The target is a bacterial toxin, or possibly one domain of it. The site centers on a strand running from Leu38 to Pro41, flanked by Trp32 and the Asp34–Ala37 loop, a largely hydrophobic surface that includes Tyr51, Leu68 and Tyr73, and a C-terminal loop from Lys91 to Val97. The binder is a 126-residue nanobody, numbered sequentially rather than by an antibody scheme. All structures and effects on binding are computed, and none has been tested by experiment.

Target sequence: MIYRANKPEEAIKSQINKEKHGIDFVDAQNLWRDENALIIPANIVDEEIRYALISKFQNKCYIAIFTLRSDIYRIISVRRCRKNEEKNYEKDNGPRV

Starting nanobody: DVQLVESGGGLVQAGGSLRLSCAASGFTFSSRAMYWGRQAPGKGREWVSGISRNSDSTAYASSVKGRFTISRDNAKNTLYLQMNNLKPEDTALYYCVKFRFRTVAVELFLKLPSYWGQGTQVTVSS

The two are predicted to dock like this:
Amino acid sequence: MIYRANKPEEAIKSQINKEKHGIDFVDAQNLWRDENALIIPANIVDEEIRYALISKFQNKCYIAIFTLRSDIYRIISVRRCRKNEEKNYEKDNGPRV
Amino acid sequence: DVQLVESGGGLVQAGGSLRLSCAASGFTFSSRAMYWGRQAPGKGREWVSGISRNSDSTAYASSVKGRFTISRDNAKNTLYLQMNNLKPEDTALYYCVKFRFRTVAVELFLKLPSYWGQGTQVTVSS
């Protein structure tokens, strides 16, 4: 379950993200469909573990920051990949402890 | 249809060895990191080991590191787990695991949608 658009505060965040980064959270759900995507740890913020999804949609690389709450992926932000993040998508990344 | 078929389990004395195999089909095996998981009696599932798609990177749970070796043969679509110096606490049903994604962080092993085989039983007697 990825993002629930029927909550008003989530719809506002999604629109802000579209204005800043050119993608809303509805379209960002397609990033979870890329079978070549990477999911890696990100920084802890406010005692909440965050994860990064590095993925492609419509031949563009995006990085989505999200948390996992009660079986729901909560999208925090989505933006285009920087060069090092796109290189990370291209590497043979393996499991790490 | 994704299929993961584990084999090679059995009954073994403590200190012994077993080699597990997982035959994979229904997806491009060489494009995916692959994982072993296990479930001991009365316990939850846990991650055991993982290997990158080209074997350039491997990782192990601390309880098995130095004793278990993960490997793969991409030409045969087969994942392996060599288990040496087996202990009674290694007794478990062992599973071959694939995620929808190419690679996932180990701490998400149980939190993300994944495909698990039927498992192969390993029993280590004292």

Initially, the binder's CDR3 lies along the target strand and its CDR2 faces target Asp92. Each design mutates the parent sequence, meaning the best binder so far, and is compared with it.

With p.Arg32Trp in CDR1, computed binding goes down. Binder Arg32 forms a salt bridge with target Glu35 and a hydrogen bond to its backbone, whereas tryptophan only rests against it. The hydrogen bond from binder Ser52 to target Asp92 also disappears. A positive charge appears to suit this acidic spot better than a large ring, and the parent sequence stays.

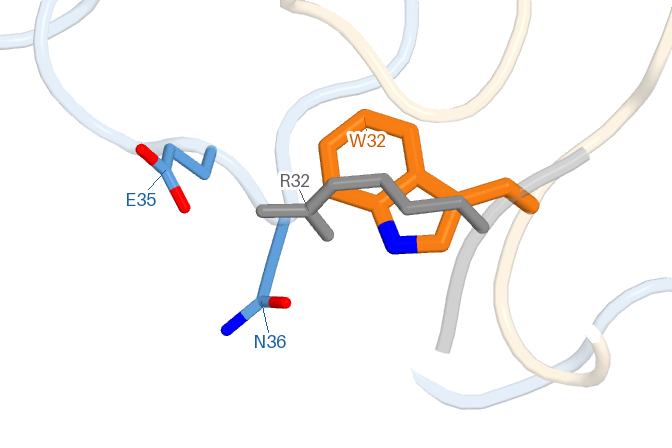
p.Arg32Trp near target Glu35 and Asn36, with the old side chain in gray, the new one in orange and target residues in blue. Dashes in these pictures mark polar contacts in a single prediction; the description keeps to bonds found in a majority of the models.

The combination of p.Ser52Gly in CDR2 with p.Arg102Tyr and p.Leu108Asp in CDR3 is predicted to impair binding severely and is discarded. In the parent, Ser52 hydrogen-bonds to target Asp92, Arg102 to the target backbone at several points, and Leu108 lies against target Ile39 and Tyr51. The variant cannot be placed reliably. Putting a charge on a hydrophobic surface could be costly, but no mutation can be singled out.

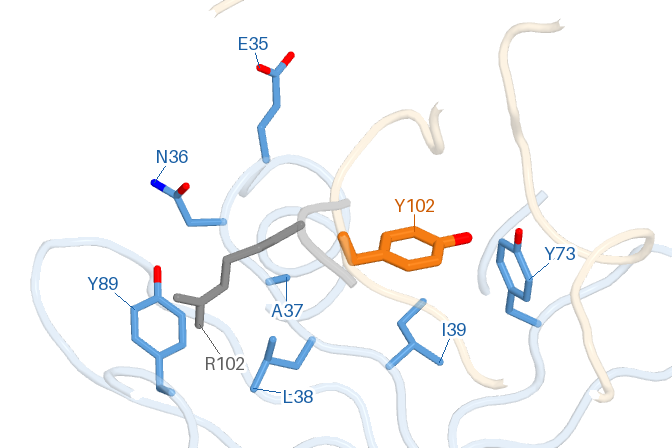
p.Arg102Tyr, with the variant laid onto the earlier pose, near target Glu35–Ile39, Tyr73 and Tyr89.

In CDR2, p.Ser55Ile leaves computed binding about level and is not kept. Serine only grazes target Asp92, and isoleucine finds no consistent partner. Neighboring binder residues lose some contacts with Asp92, while binder Lys111 gains a salt bridge to target Asp71, changes that may offset each other.

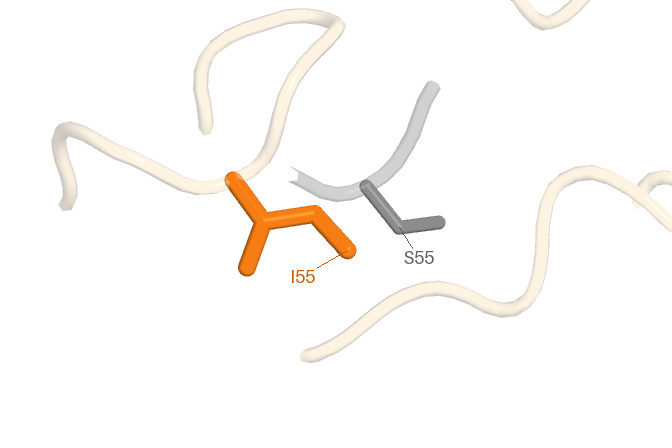
p.Ser55Ile, with no target residue close enough to be drawn.

The CDR3 mutation p.Phe101Pro is expected to hurt and is rejected. The binder's phenylalanine sits against target Trp32, Ala37 and Ile39, and with proline the model finds no dependable binding arrangement. Proline removes the aromatic ring and restricts the backbone, either of which could unsettle the loop.

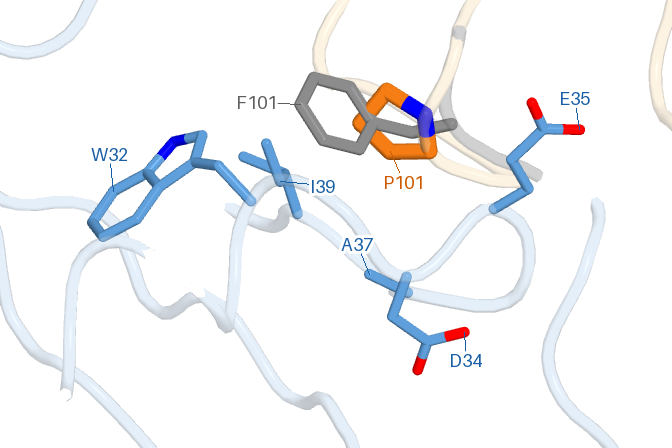
p.Phe101Pro beside target Trp32, Asp34, Glu35, Ala37 and Ile39.

For p.Arg102Ala, the prediction is essentially unchanged, so the parent retains arginine. Alanine gives up the side-chain hydrogen bonds to the backbone of target Asn36, Tyr89 and Lys91, but preserves main-chain pairing with target Glu35 and Ala37. In this background, the position seems to contribute mainly through its backbone.

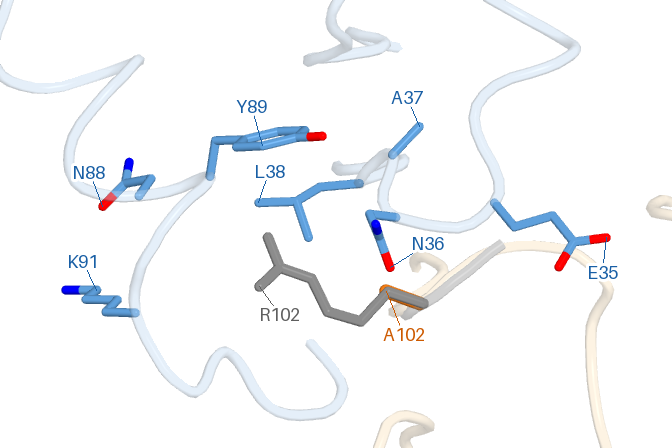
p.Arg102Ala among target Glu35–Leu38, Tyr89 and Lys91.

Together, p.Ser57Arg in CDR2 and p.Phe101Tyr in CDR3 give a predicted gain, and both enter the parent sequence. Binder Tyr101 keeps the ring's contacts with target Trp32, Ala37 and Ile39 and adds a hydrogen bond to the Trp32 backbone. Binder Arg57, replacing a serine that skims target Gly94 and Pro95, reaches target Arg96 despite their like charges. The new hydrogen bond is a plausible benefit, although the two mutations are not separated.

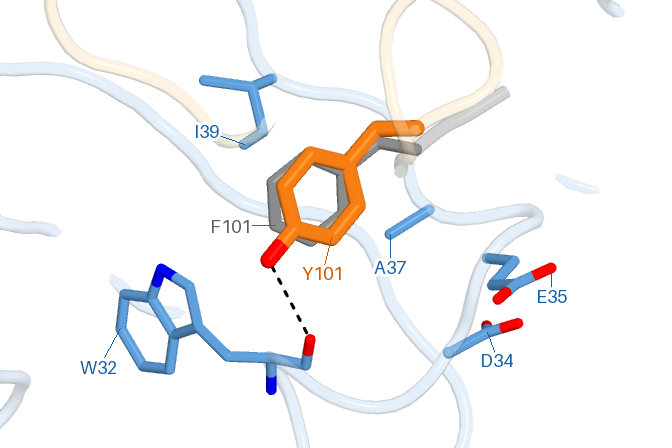
p.Phe101Tyr beside target Trp32, Asp34, Glu35, Ala37 and Ile39.

The CDR3 pair p.Val104Ser and p.Glu107Asp comes out ahead in the prediction and is carried forward. Binder Val104 has little contact with target Ile39, whereas serine settles against target Asn93 and Arg96. Shortening binder Glu107 removes its contact with target Tyr51. Main-chain pairing with Ile39 also moves from binder Thr103 and Ala105 to Arg102, so the gain may reflect a reseating of the loop.

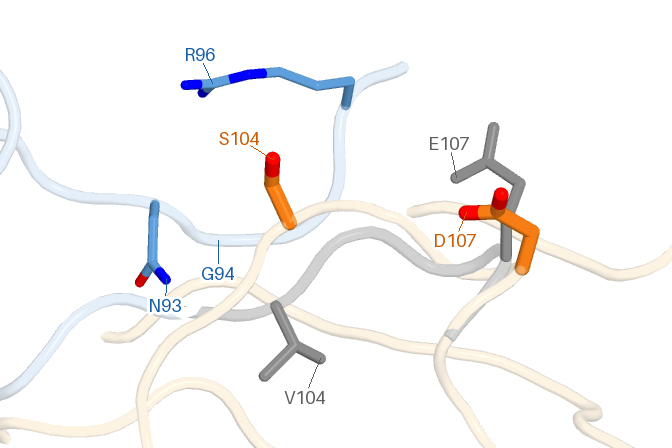
p.Val104Ser and p.Glu107Asp, with the old binder laid onto the new pose, near target Asn93, Gly94 and Arg96.

Combining p.Arg57Met with p.Arg100Phe in CDR3 makes little difference to computed binding, and neither is kept. In this comparison, binder Arg57 hydrogen-bonds to the backbone of target Pro95 and contacts Val97, while methionine meets only Gly94. Phe100 stays against target Glu35 without the arginine's salt bridge. Relief of repulsion from target Arg96, and new contacts from binder Thr103 and Leu112, may balance these losses.

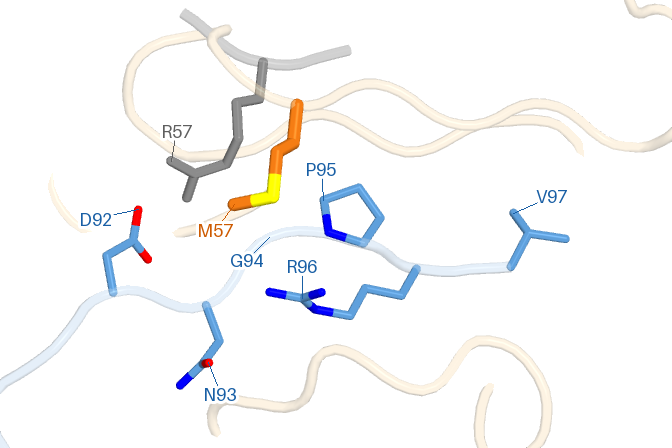
p.Arg57Met alongside target Asp92–Val97.

On its own, p.Thr103Ile in CDR3 is predicted to improve binding and joins the parent sequence. Threonine hydrogen-bonds with target Ile39 and Asn93, while isoleucine only brushes these residues and Leu38. However, neighboring binder Ser104 now bonds to the Ile39 backbone through both its main chain and its side chain, and contacts target Ile40. The benefit is probably indirect: isoleucine favors an extended backbone and may align the loop with the target strand.

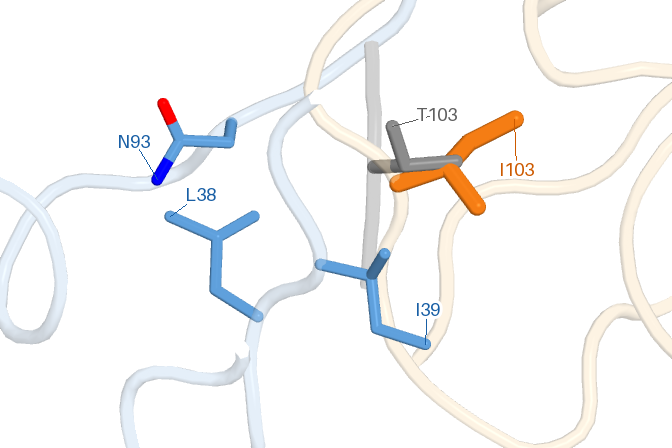
p.Thr103Ile near target Leu38, Ile39 and Asn93.

A large predicted loss follows p.Arg53Tyr in CDR2 with p.Lys111Phe in CDR3, and the parent stands. Binder Tyr53 still touches target Asp92 but cannot form the arginine's salt bridge. Phe111 fits against target Leu68, which lysine hardly reaches, while binder Ser104 loses its side-chain bond to target Ile39. The missing charge pair is a likely contributor, though it is not tested alone.

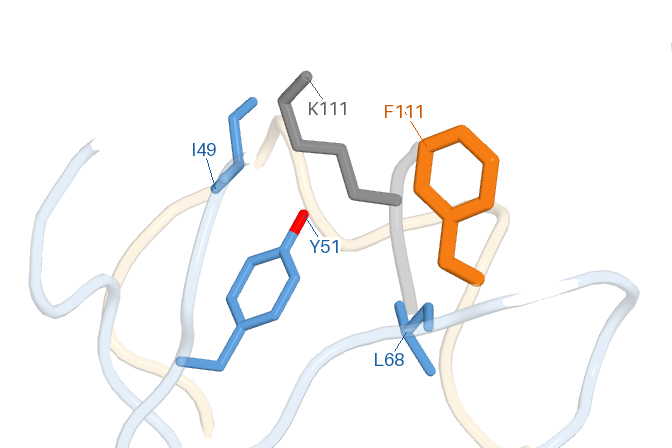
p.Lys111Phe near target Ile49, Tyr51 and Leu68.

When p.Arg102Ala is paired with p.Ala105Gly in CDR3, computed binding drops sharply, and the design is set aside. The nanobody adopts a different pose, in which neither position keeps a consistent contact. Binder Arg102 had paired with target Ala37 and Ile39, whereas Ala105 had only grazed target Arg96. Because p.Arg102Ala was neutral earlier, glycine's flexibility, a greater reliance on arginine in the reseated loop, or both may be responsible.

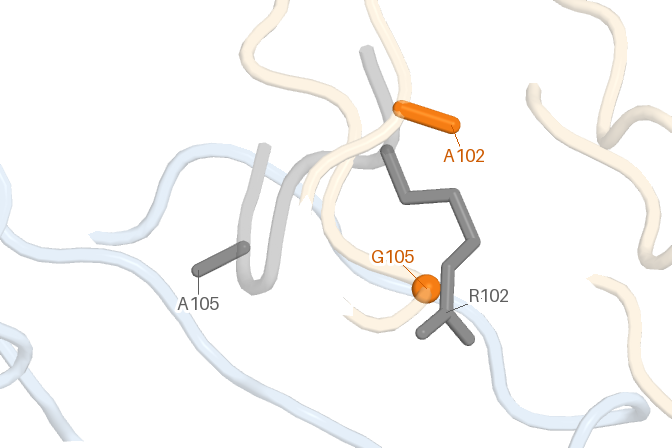
p.Arg102Ala and p.Ala105Gly, with the old binder laid onto the new pose and no target residue close enough to be drawn.

The design carrying p.Ala59Phe in CDR2, p.Arg100Phe and p.Arg102Ala comes out far behind in the prediction and is dropped. Binder Phe59 extends the alanine's contact with target Pro95 to Val97, and position 100 remains peripheral. Ala102 keeps its main-chain pairing but loses the bonds to target Asn36, Tyr89 and Lys91. Binder Val106 also lets go of target Arg96. The bulky Phe59 may disturb the target's C-terminal loop, but the causes cannot be disentangled.

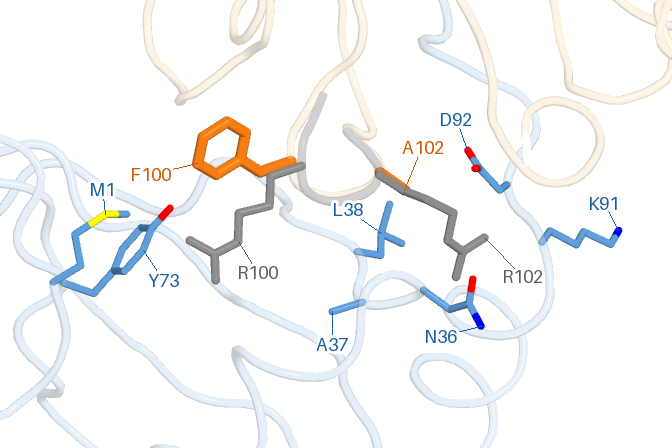
p.Arg102Ala and p.Arg100Phe, with target residues including Met1, Asn36–Leu38, Lys91 and Asp92.

Introducing p.Arg57Lys with p.Val106Leu in CDR3 is expected to hurt, so neither is adopted. Binder Lys57 no longer lies near target Arg96 and makes only glancing contact with Asp92 and Pro95. Leu106 still touches Arg96 but lacks the valine's main-chain hydrogen bond to it and its contact with target Val97. The shorter, beta-branched valine may be better at holding this pairing.

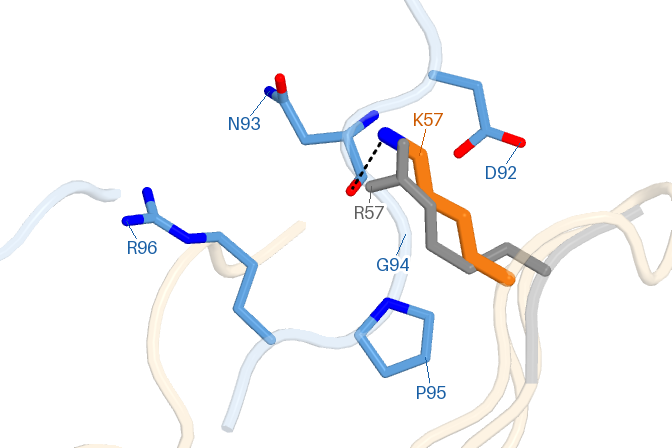
p.Arg57Lys alongside target Asp92–Arg96.

Computed binding goes down with p.Arg100Ile and p.Pro113Gly, both in CDR3, and the parent is retained. Binder position 100 is marginal to target Glu35 with either side chain. Pro113 rests against target Tyr73, a contact that glycine loses. Removing a rigid ring and loosening the loop is the more evident explanation, although it is not isolated.

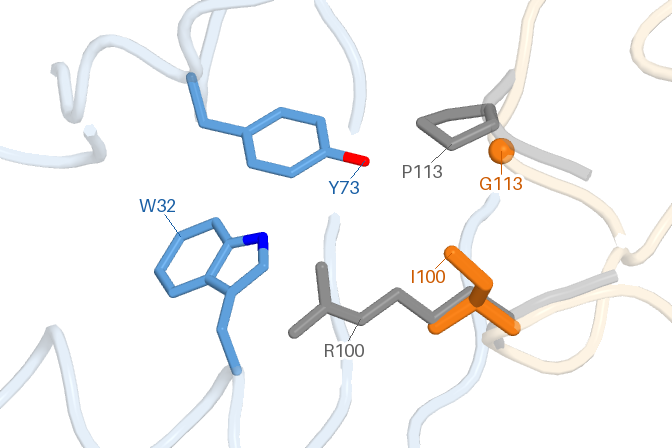
p.Arg100Ile and p.Pro113Gly, with target Trp32 and Tyr73.

The pair p.Tyr35Gly in CDR1 and p.Asp107Glu is predicted to impair binding substantially and is not retained. Binder Tyr35 and Asp107 lightly touch target Pro95 and Pro41, respectively, and neither replacement holds a contact. The pose shifts: binder Arg100 gains a salt bridge to target Glu35, while framework Trp47 leaves target Val97 and Arg53 loses its close fit against Asp92. Such light direct contacts hardly explain the loss, so Tyr35 may support the binder's own shape.

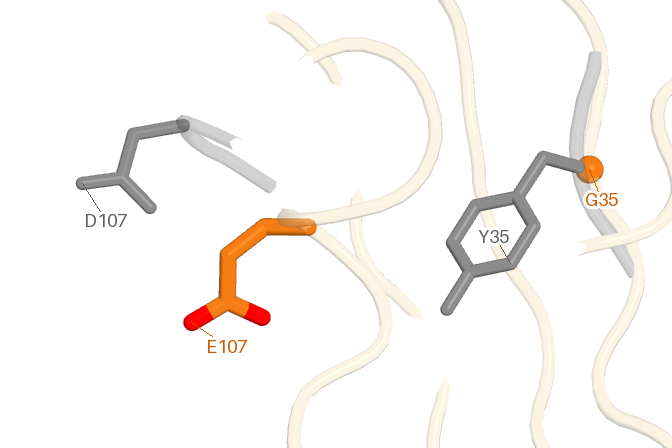
p.Tyr35Gly and p.Asp107Glu, with the old binder laid onto the new pose and no target residue close enough to be drawn.

With p.Ala105Lys and p.Lys111Phe there is a predicted loss, leaving the parent in place. Binder position 105 remains at the fringe of target Arg96, and position 111 at the fringe of target Tyr51 and Leu68. Lysine near Arg96 could be repelled, but the contacts offer no clear explanation.

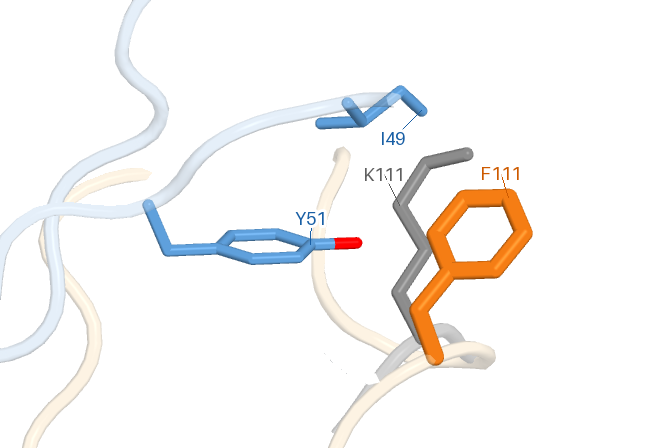
p.Lys111Phe near target Ile49 and Tyr51.

The CDR2 mutations p.Asn54Leu and p.Ala59Ser, together with p.Ser104Gly, have no appreciable predicted effect and are not carried forward. Leu54 loses a faint contact with target Asp92, and Ser59 sits more loosely than alanine against target Pro95. Gly104 gives up the serine's side-chain bond and its contact with target Ile40 but keeps main-chain pairing with Ile39. That pairing may be what matters most, with binder Ala105 and Leu108 compensating against target Pro41 and Ile40.

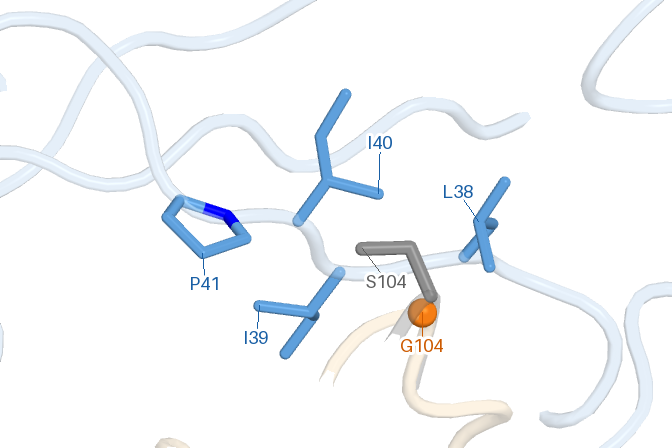
p.Ser104Gly beside target Leu38–Pro41.

The set p.Ser52Asn, p.Asn54Asp and p.Arg100Pro is expected to help and becomes the parent sequence. Binder Asn52 hydrogen-bonds to target Asp92, which serine only grazes in this parent, although Asp54 brings a like charge nearby. Pro100 makes little contact, but binder Leu108, Leu112 and Pro113 gain contacts with target Ile40, Tyr51 and Leu68, respectively. The hydrogen bond and a stiffer CDR3 could both contribute, and neither is isolated.

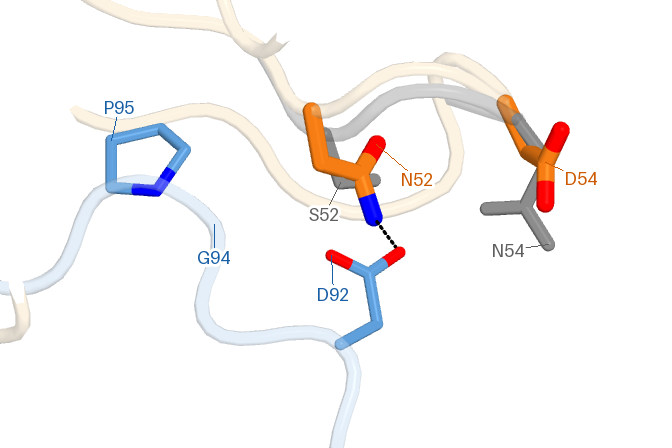
p.Ser52Asn and p.Asn54Asp near target Asp92, Gly94 and Pro95.

The best design overall carries p.Ser52Asn, p.Asn54Asp, p.Ser57Arg, p.Arg100Pro, p.Phe101Tyr, p.Thr103Ile, p.Val104Ser and p.Glu107Asp. Its predicted binding is far better than that of the starting nanobody, and its interface is modeled with confidence.

Final nanobody: DVQLVESGGGLVQAGGSLRLSCAASGFTFSSRAMYWGRQAPGKGREWVSGINRDSDRTAYASSVKGRFTISRDNAKNTLYLQMNNLKPEDTALYYCVKFPYRISAVDLFLKLPSYWGQGTQVTVSS

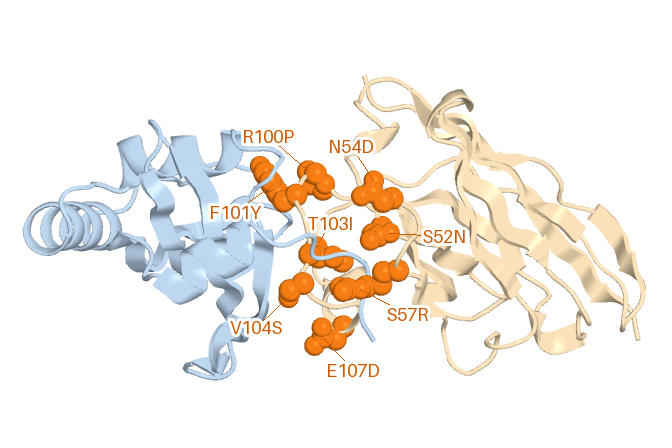
The whole final complex, with the target in pale blue, the binder in pale orange and side chains that differ from the start as orange spheres.

For this target, the predictions favor a CDR3 that pairs its backbone with target Ala37 and Ile39 through binder Arg102 and Ser104, with isoleucine between them. They favor an aromatic residue at binder position 101, where tyrosine both covers target Trp32 and hydrogen-bonds to it. Binder Leu108, Leu112 and Pro113 supply nonpolar side chains for the surface formed by target Ile39–Pro41, Tyr51, Leu68 and Tyr73. Along the target's C-terminal loop, the favored binder keeps Val106, Ala59, Tyr35 and Trp47 against Pro95–Val97. The target's acidic residues are best met by positive or hydrogen-bonding side chains: binder Arg32 at Glu35, and Arg53 and Asn52 at Asp92. Binder positions 54, 55, 57 and 100 appear more tolerant.

The predictions argue against tryptophan at binder position 32 and proline at 101. On less direct evidence from combined mutations, they also disfavor losing the charge at 53, placing a charge at 108, enlarging 59, 105 or 106, using phenylalanine at 111, and introducing glycine at 35, 105 or 113. Arg102 is best retained, since its replacement is neutral alone in the starting binder but features in several large predicted losses.